A tryptophan on a beta strand, with tyrosines for company, is the most distinctive residue of this site on a zinc finger DNA binding protein from Cacopsylla melanoneura. The site also takes in a helix rich in aromatic and basic side chains.

Target sequence: MPGDGTTPERNEGSETGAAGVGTRAKTAALTMEQLAQMMVDMEGRLTKVLSKANSATNEKINKLSSAVKDLDKAHKEKFASMEKSHGDRFASLDMKVLANDASLDNINKEFLEMKSQIVELQREVNELKSAQPVMSDGSLSELNTVKEELEDLRQYTRNRNLVIDGIPVRTGENLSALFLRMGQSLGMNIDPNEIEAIHRLPTRNINTNRAPTIVVQVKSRPLRDNFVSAAKKKRFTLENIGQFESCSGNVFVSEHLTPFRSRLFYEARMMRKNHGFKYAWVKSGKIYLKKDDDPGSRSVEIKCMAKIDQLKSGNH

Starting minibinder, 67 residues: DDDDDDAAGMSLAELREYSDDYDDGFWDAFDELLASLGEDDPLFQAFFSEDGDGMSPFEFFAALASR

The predicted pose of the binder on its target:
């Protein structure tokens, strides 16, 4: 806008121009000059107000700019720290994975060697059975001794193992943490290093078996024995273990038996149920029966089906 | 193996502790089903199979129910 008066009138304007000796024109000129001075003064005050407002705005802009700069620096430092931390964690995990892979390879090699030896022994036993149309009593005794020793060896490989049945599979499950929590519930403070291996058995039908057996191998047989004994007294349920609030059911903890001894234990339980025996149990991979509480009644170890048959015929 | 000794010296209290009494409901039902099949049944044989340490009790129930 072109300035119309350019100079504001002073605040002390006079109504009358009587200051000059003269004509009405001088008085009118002084009146107009007073108005112009008032406009100059008003422009000066507006300029000062605007300048102060701009200065305050610039100060706020500078403070904000500095704060943004500080925030950017802090973010860059935090990001660099996070990258280093993540890099260190990945390197540590890679080293652990490599060590575990090497250990698994060694364990697999040892397992395959033992499995091959068992298969070869089983084949040799079968060839001996086929090659003898009529066996002497001495040869039959030696064969039965070999069978018992083979079974003892097979059970020996399981005597540091226990089995847990009835726990549903969960995505991302930690079986080691589960076992340690169960131990804590039993009053056992188990060192995590006592767990040599823990895994679920393969299932024949994963759509119908939602709770595959968990096998736990521990370093010491006393630990295995104490855990199984305590778990039988505890009588775990899914609610007792936590994480399974929507599930109900019993959880079973037992010694890891060979299939042959599992069959013998089934037969021992049937003897208890149907043939007048009061007790059937497993201890240290061995199956036992006891007829009653009579002090003269002794426990009987069951090593084969022939012993079951003998006991059914009423032998004392 | 050092663990070949029998439990002949166990007290009656220890024996009751190691007895299989605690699972009378579940294992009794399981044992009755096994007995009803008979040892010639393929499922009975599969449960005690030498292949892969046998079958779990829960896998057995699922297979039986699918018949």
């Amino acid at each position: 806008m072109p300035g119309d008066g350019t100079t504001p009138e002073r605040n002390e304007g006079s109504e009358t121009g009587a200051a000059g000796v003269g004509t009405r024109a001088k008085t009118a000129a002084l009146t107009m000059e007073q108005l112009a001075q008032m406009m100059v003064d008003m422009e000066g005050r507006l300029t000062k107000v605007l300048s102060k407002a701009n200065s305050a705005t610039n100060e706020k802009i500078n403070k904000l700019s500095s704060a943004v700069k500080d925030l950017d620096k802090a973010h860059k430092e935090k990001f660099a720290s996070m990258e280093k931390s993540h890099g260190d964690r990945f390197a540590s995990l890679d080293m652990k994975v490599l060590a575990n892979d090497a250990s698994l390879d060694n364990i697999n090699k040892e397992f395959l060697e033992m499995k091959s030896q068992i298969v070869e022994l089983q084949r040799e036993v079968n060839e001996l059975k086929s090659a003898q149309p009529v066996m002497s009593d001495g040869s039959l005794s030696e064969l039965n001794t070999v069978k018992e020793e083979l079974e003892d060896l097979r059970q020996y490989t399981r005597n540091r193992n226990l089995v847990i049945d009835g726990i549903p599979v969960r995505t991302g499950e930690n079986l080691s943490a589960l076992f340690l929590r169960m131990g804590q519930s039993l009053g056992m403070n188990i060192d995590p290093n006592e767990i040599e291996a823990i895994h679920r058995l393969p299932t024949r039908n994963i759509n119908t078996n939602r709770a595959p057996t968990i096998v736990v191998q521990v370093k010491s047989r006393p630990l295995r024995d104490n855990f199984v004994s305590a778990a039988k007294k505890k009588r775990f349920t899914l609610e007792n273990i936590g994480q399974f609030e929507s599930c109900s059911g019993n959880v079973f903890v037992s010694e890891h038996l060979t299939p042959f001894r599992s069959r013998l234990f089934y037969e021992a339980r049937m003897m208890r149920k149907n043939h007048g025996f009061k007790y059937a149990w497993v201890k240290s991979g061995k199956i036992y029966l006891k007829k009653d509480d009579d002090p003269g009644s002794r426990s009987v170890e069951i090593k084969c089906m022939a012993k079951i048959d003998q006991l059914k015929s009423g032998n004392h | 193996d050092d663990d070949d000794d029998d439990a002949a010296g166990m007290s009656l209290a220890e024996l009751r502790e190691y007895s299989d009494d605690y699972d009378d409901g579940f294992w009794d039902a399981f044992d009755e089903l096994l007995a009803s099949l008979g040892e010639d049944d393929p499922l009975f044989q599969a449960f005690f199979s030498e292949d892969g340490d046998g079958m779990s009790p829960f896998e057995f129930f699922a297979a039986l129910a699918s018949r």

All structures and binding outcomes here were predicted by a model, and none was measured. At the start, binder L15 and Y18 in helix 1 rested against that tryptophan, target W281. Binder helices 2 and 3 met the target helix carrying R263, Y266, R269 and K273, while helix 4 reached the target loop around T208. Each design was made from the best one so far, the incumbent, and compared with it.

## Design 1: A7F+Y18F

For this binder, A7F+Y18F was predicted to hinder binding. Binder A7, in the N-terminal loop, had sat against target Y288, whereas the larger phenylalanine only grazed target S299. Binder F18 stayed on target W281 despite lacking the hydroxyl. Either the added bulk or the missing hydroxyl could have been responsible, and neither change was kept.

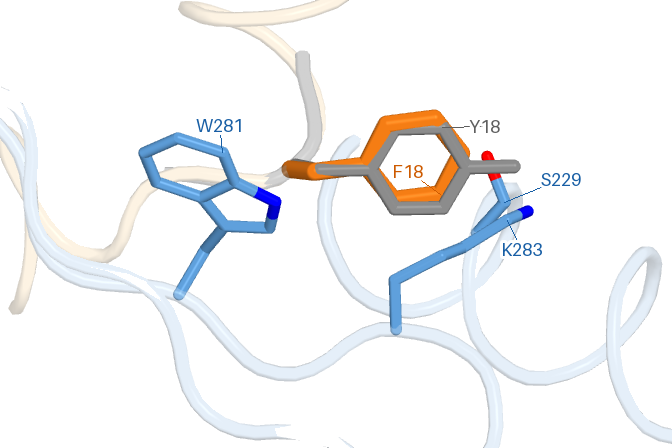
Y18F near target S229, W281 and K283, with the old side chain gray, the new one orange and target residues blue. Here and below, any dashes link polar atoms that lie close in one sampled model; the text follows the consensus of the predictions, so the two can differ.

## Design 2: E17H

Predicted binding after E17H was about the same. Glutamate and histidine both lay against target K233 from helix 1, suggesting that this contact did not depend on a negative charge. The starting design remained the incumbent.

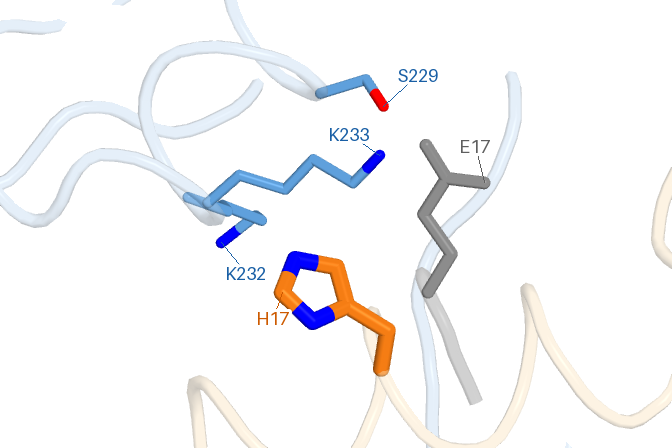
E17H beside target S229, K232 and K233.

## Design 3: D4W+F48Q

Following D4W+F48Q, the binder was expected to bind more weakly. Binder loop position 4 had no steady target contact either way. Binder F48 in helix 3 had covered target S262, R263 and Y266; glutamine hydrogen-bonded to R263 but gave up the rest. The pose shifted, and binder E39 lost its salt bridge to target R263. Removing the ring seems the likelier cause, though it was not tested alone. Both changes were dropped.

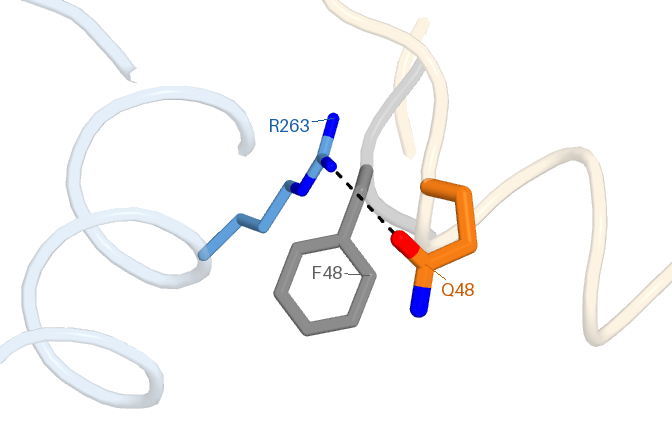
F48Q beside target R263, with the old binder laid onto the new pose.

## Design 4: R16M

Computed against the incumbent, R16M came out negative for binding. From helix 1, the arginine had leaned on target Y279, hydrogen-bonded to it and formed a salt bridge with target D293. Methionine retained only the packing. The polar interactions were apparently worth more than relief from the nearby positive charge of target K278, and R16 stayed.

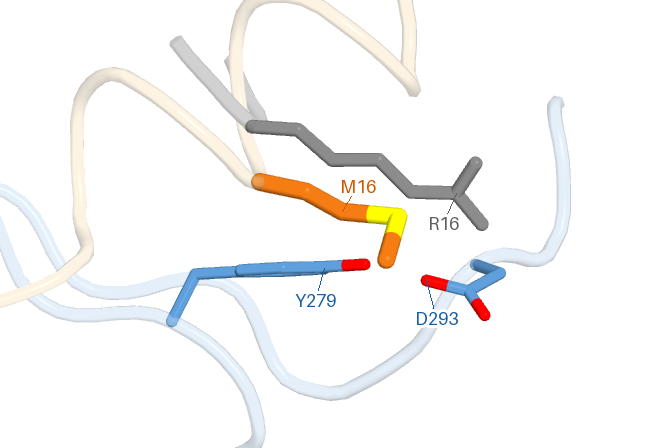
R16M with target Y279 and D293.

## Design 5: E32W

With E32W, predicted affinity was flat. This helix 2 position lost its salt bridge to target K273, and the tryptophan found no lasting partner. However, binder D31 picked up the same lysine, which may explain why the loss was tolerated. The incumbent was unchanged.

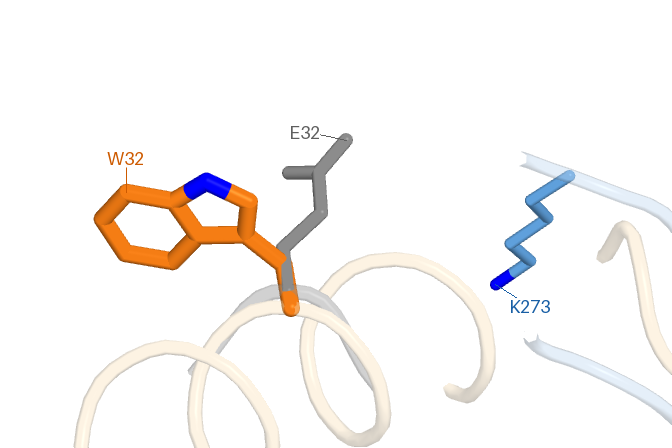
E32W next to target K273.

## Design 6: W27F+E59D

For this binder, W27F+E59D was modelled as roughly binding-neutral. In helix 2, the smaller aromatic ring still reached target F252. In helix 4, aspartate traded the glutamate's hydrogen bond to the target R204 backbone for bonds to target T203 and N209. Both changes preserved the general chemistry, which fits the outcome, and neither was carried forward.

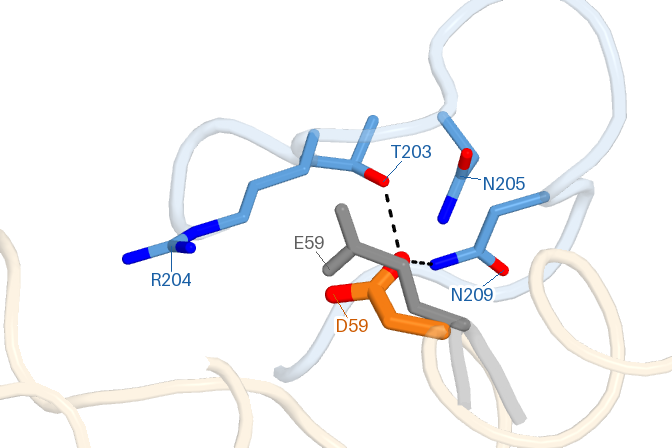
E59D among target T203, R204, N205 and N209.

## Design 7: A63E

Predicted binding after A63E was stronger, and this design became the incumbent. The alanine in helix 4 had made no persistent contact, and glutamate only brushed target N205 and T208. Elsewhere, binder F58 gained contact with target F252 and binder E39 settled against target R263, while binder R16 lost its hydrogen bond to target Y279. An acid may suit a target loop carrying R204 and R210, but such light direct contact does not fully explain the gain.

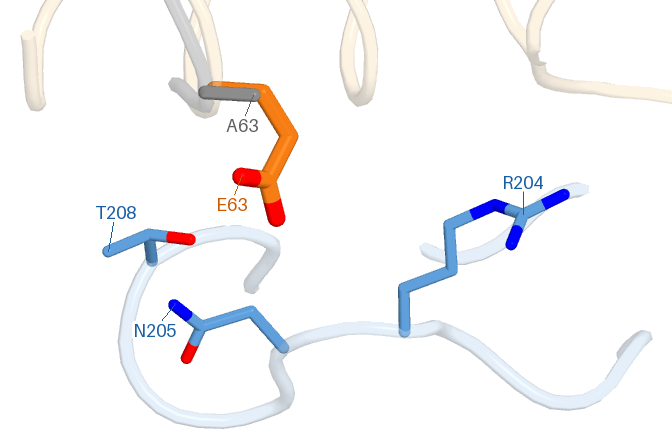
A63E near target R204, N205 and T208.

## Design 8: F30Y+P57I

Following F30Y+P57I, the binder was predicted to hold the target more weakly. Position 30 in binder helix 2 had no stable contact before or after, and isoleucine in helix 4 lost the proline's faint touch on target D165. Binder Y22 and D24 gained interactions, while binder E32 lost its salt bridge to target K273. These contacts give no clear explanation; an effect on the binder's own fold is possible. The pair was discarded.

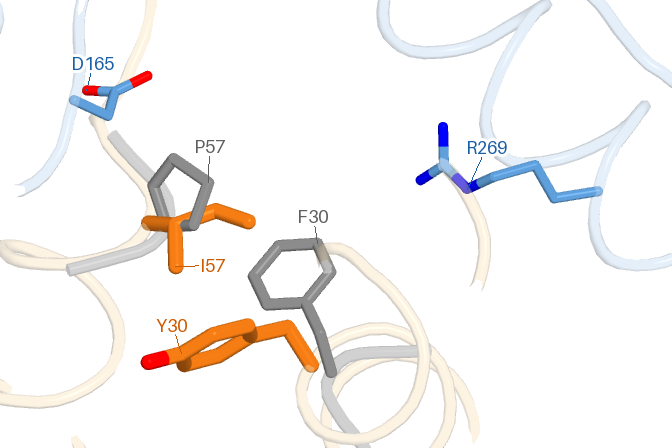
P57I and F30Y with target D165 and R269.

## Design 9: E39L

Against the incumbent, E39L was computed to be strongly negative for binding. This binder loop glutamate had lain along target R263 and formed a salt bridge with it, despite the like charge of target E267 nearby. Leucine made no steady contact, the pose moved, and distant contacts went too, including binder F58 with target F252. The charge pair probably helped hold the binder in register, and E39 was retained.

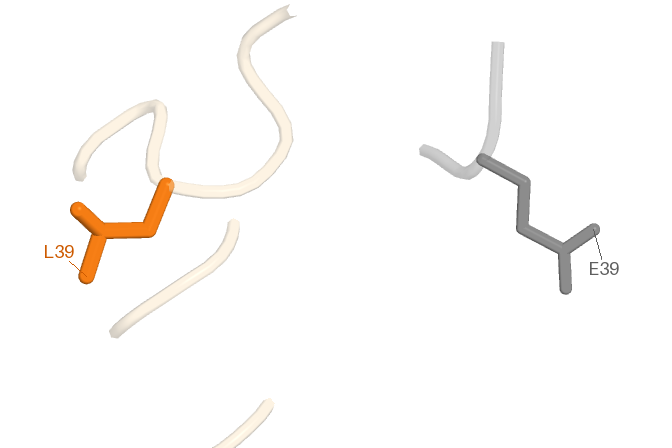
E39L, with the old binder laid onto the new pose and no target residue close enough to draw.

## Design 10: E32W+E59Q

With E32W+E59Q, predicted affinity went up, and both changes entered the incumbent. Binder W32 again gave up target K273 to binder D31. Binder Q59 left the glutamate's partners, target T203, R204 and N209, to nestle against target I206 and P212. The pose shifted, and binder M55 also reached I206.

Since E32W alone had been neutral, E59Q is the likelier contributor, perhaps because an uncharged amide sits more comfortably on a nonpolar patch. That earlier test lacked A63E, however, and a joint effect remains possible.

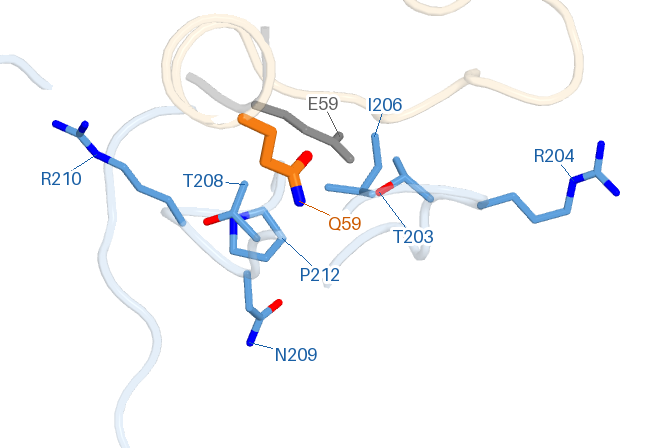
E59Q at the target loop containing T203, R204, I206, N209 and P212.

## Design 11: Y22D

For this binder, Y22D was predicted to be about neutral for binding. The helix 1 tyrosine had rested on target F265 and R269, while aspartate merely skimmed target R235. The contacts do not explain why losing the ring cost so little. The incumbent kept Y22.

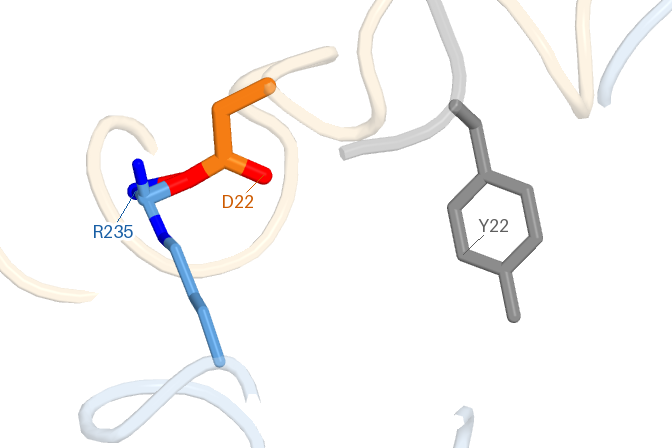
Y22D near target R235, with the old binder laid onto the new pose.

## Design 12: A8I

Modelled binding after A8I was weaker. Locally, this binder loop residue kept target W281 and added target Y288. Farther away, binder M55 left target I206, and binder D53 lost target R158 and P259. Accommodating a branched side chain may have disturbed the fit elsewhere, which is why a local gain needs checking against the whole interface. A8 stayed.

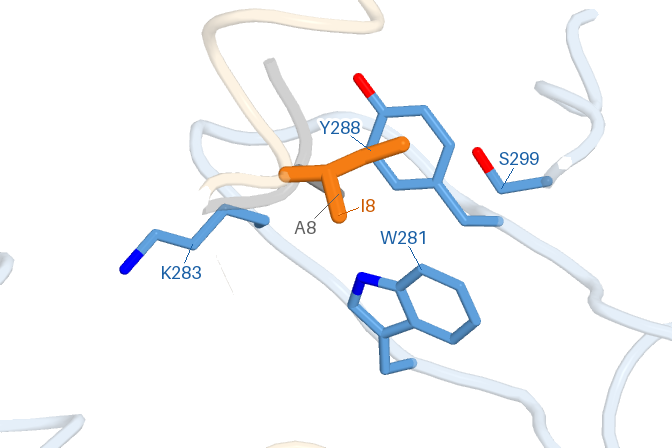
A8I among target W281, K283, Y288 and S299.

## Design 13: F47Y+D53E

Following F47Y+D53E, the binder was expected to bind more strongly, and the pair was carried forward. Neither new side chain held a steady target contact. Position 47 in binder helix 3 had had none before, and the loop change D53E actually surrendered a salt bridge with target R158 and contact with target P259. Binder S56 did gain contact with target P212, so the loop may have settled differently, but neither change can be credited individually.

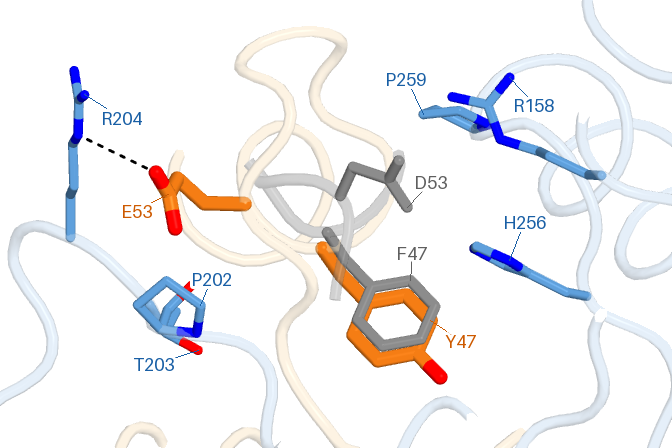
D53E and F47Y with target residues including R158, P202, H256 and P259.

## Design 14: A7F+W27Y

Computed against the incumbent, A7F+W27Y was heavily negative for binding. Binder F7 pressed against target W281 and K290, where alanine had only grazed target W281 and S299. Binder position 27 switched from target F252 to R269. The pose shifted, separating binder Y18 from target F265 and binder M55 from target I206. Both designs containing A7F had fared worse, which casts suspicion on bulk there without isolating it. Neither change was kept.

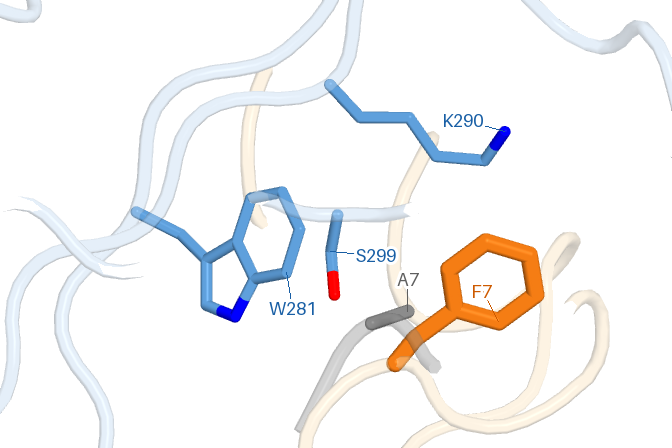
A7F beside target W281, K290 and S299.

## Design 15: D31E

With D31E, predicted affinity fell sharply. From helix 2, the aspartate had fitted against target R269 and M270 and formed salt bridges with target R269 and K273. With glutamate, the binder could not be placed reliably, so there were no new contacts to interpret. Because the charge was unchanged, the extra methylene presumably upset the geometry. The incumbent stood.

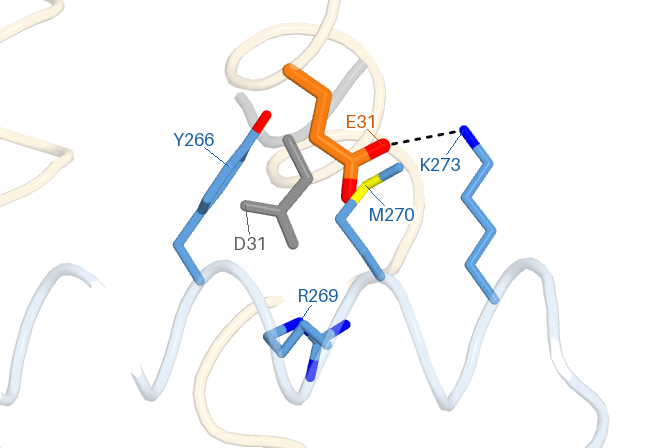
D31E with target Y266, R269, M270 and K273.

## The best design and what the target wants

Design 13 was the best overall, carrying E32W+F47Y+D53E+E59Q+A63E. Its predicted binding was far better than that of the start, and its interface was modelled with confidence.

Final sequence: DDDDDDAAGMSLAELREYSDDYDDGFWDAFDWLLASLGEDDPLFQAYFSEDGEGMSPFQFFAELASR

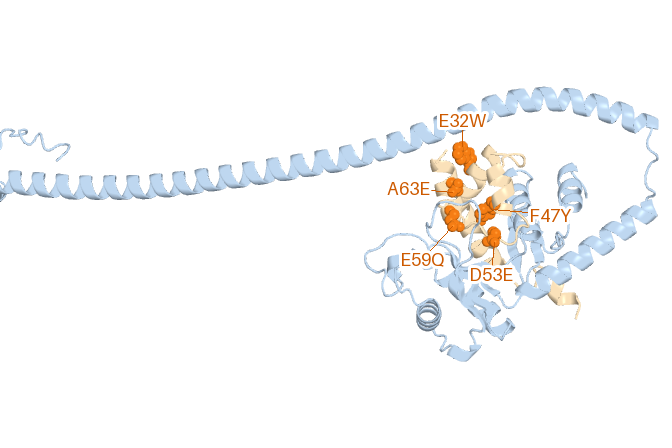
The whole final complex, with the target pale blue, the binder pale orange and side chains that differ from the start as orange spheres.

The predictions favor well-placed charges most clearly. Binder D31 paired with target R269 and K273, binder E39 with target R263, and binder R16 with target D293. A single change at each hurt predicted binding, severely at 31 and 39. By comparison, binder positions 17, 22 and 32 tolerated the replacements tried.

Around those charges, the models favor aromatic and nonpolar contact: binder L15 and Y18 on target W281, binder F44 and F48 on target R263 and Y266, and binder F26, W27 and F58 on target F252. This rests mainly on the modelled structure, since none was changed alone. At the target loop around I206, the favored combination was a neutral glutamine at binder position 59 and a glutamate at 63.

The predictions argue against added bulk at binder position 8, and possibly 7, and against losing the ring at 48 or the proline at 57, although those last changes came in pairs. Above all, they favor avoiding hydrophobic replacements for binder R16 and E39, and keeping the acid at 31 short.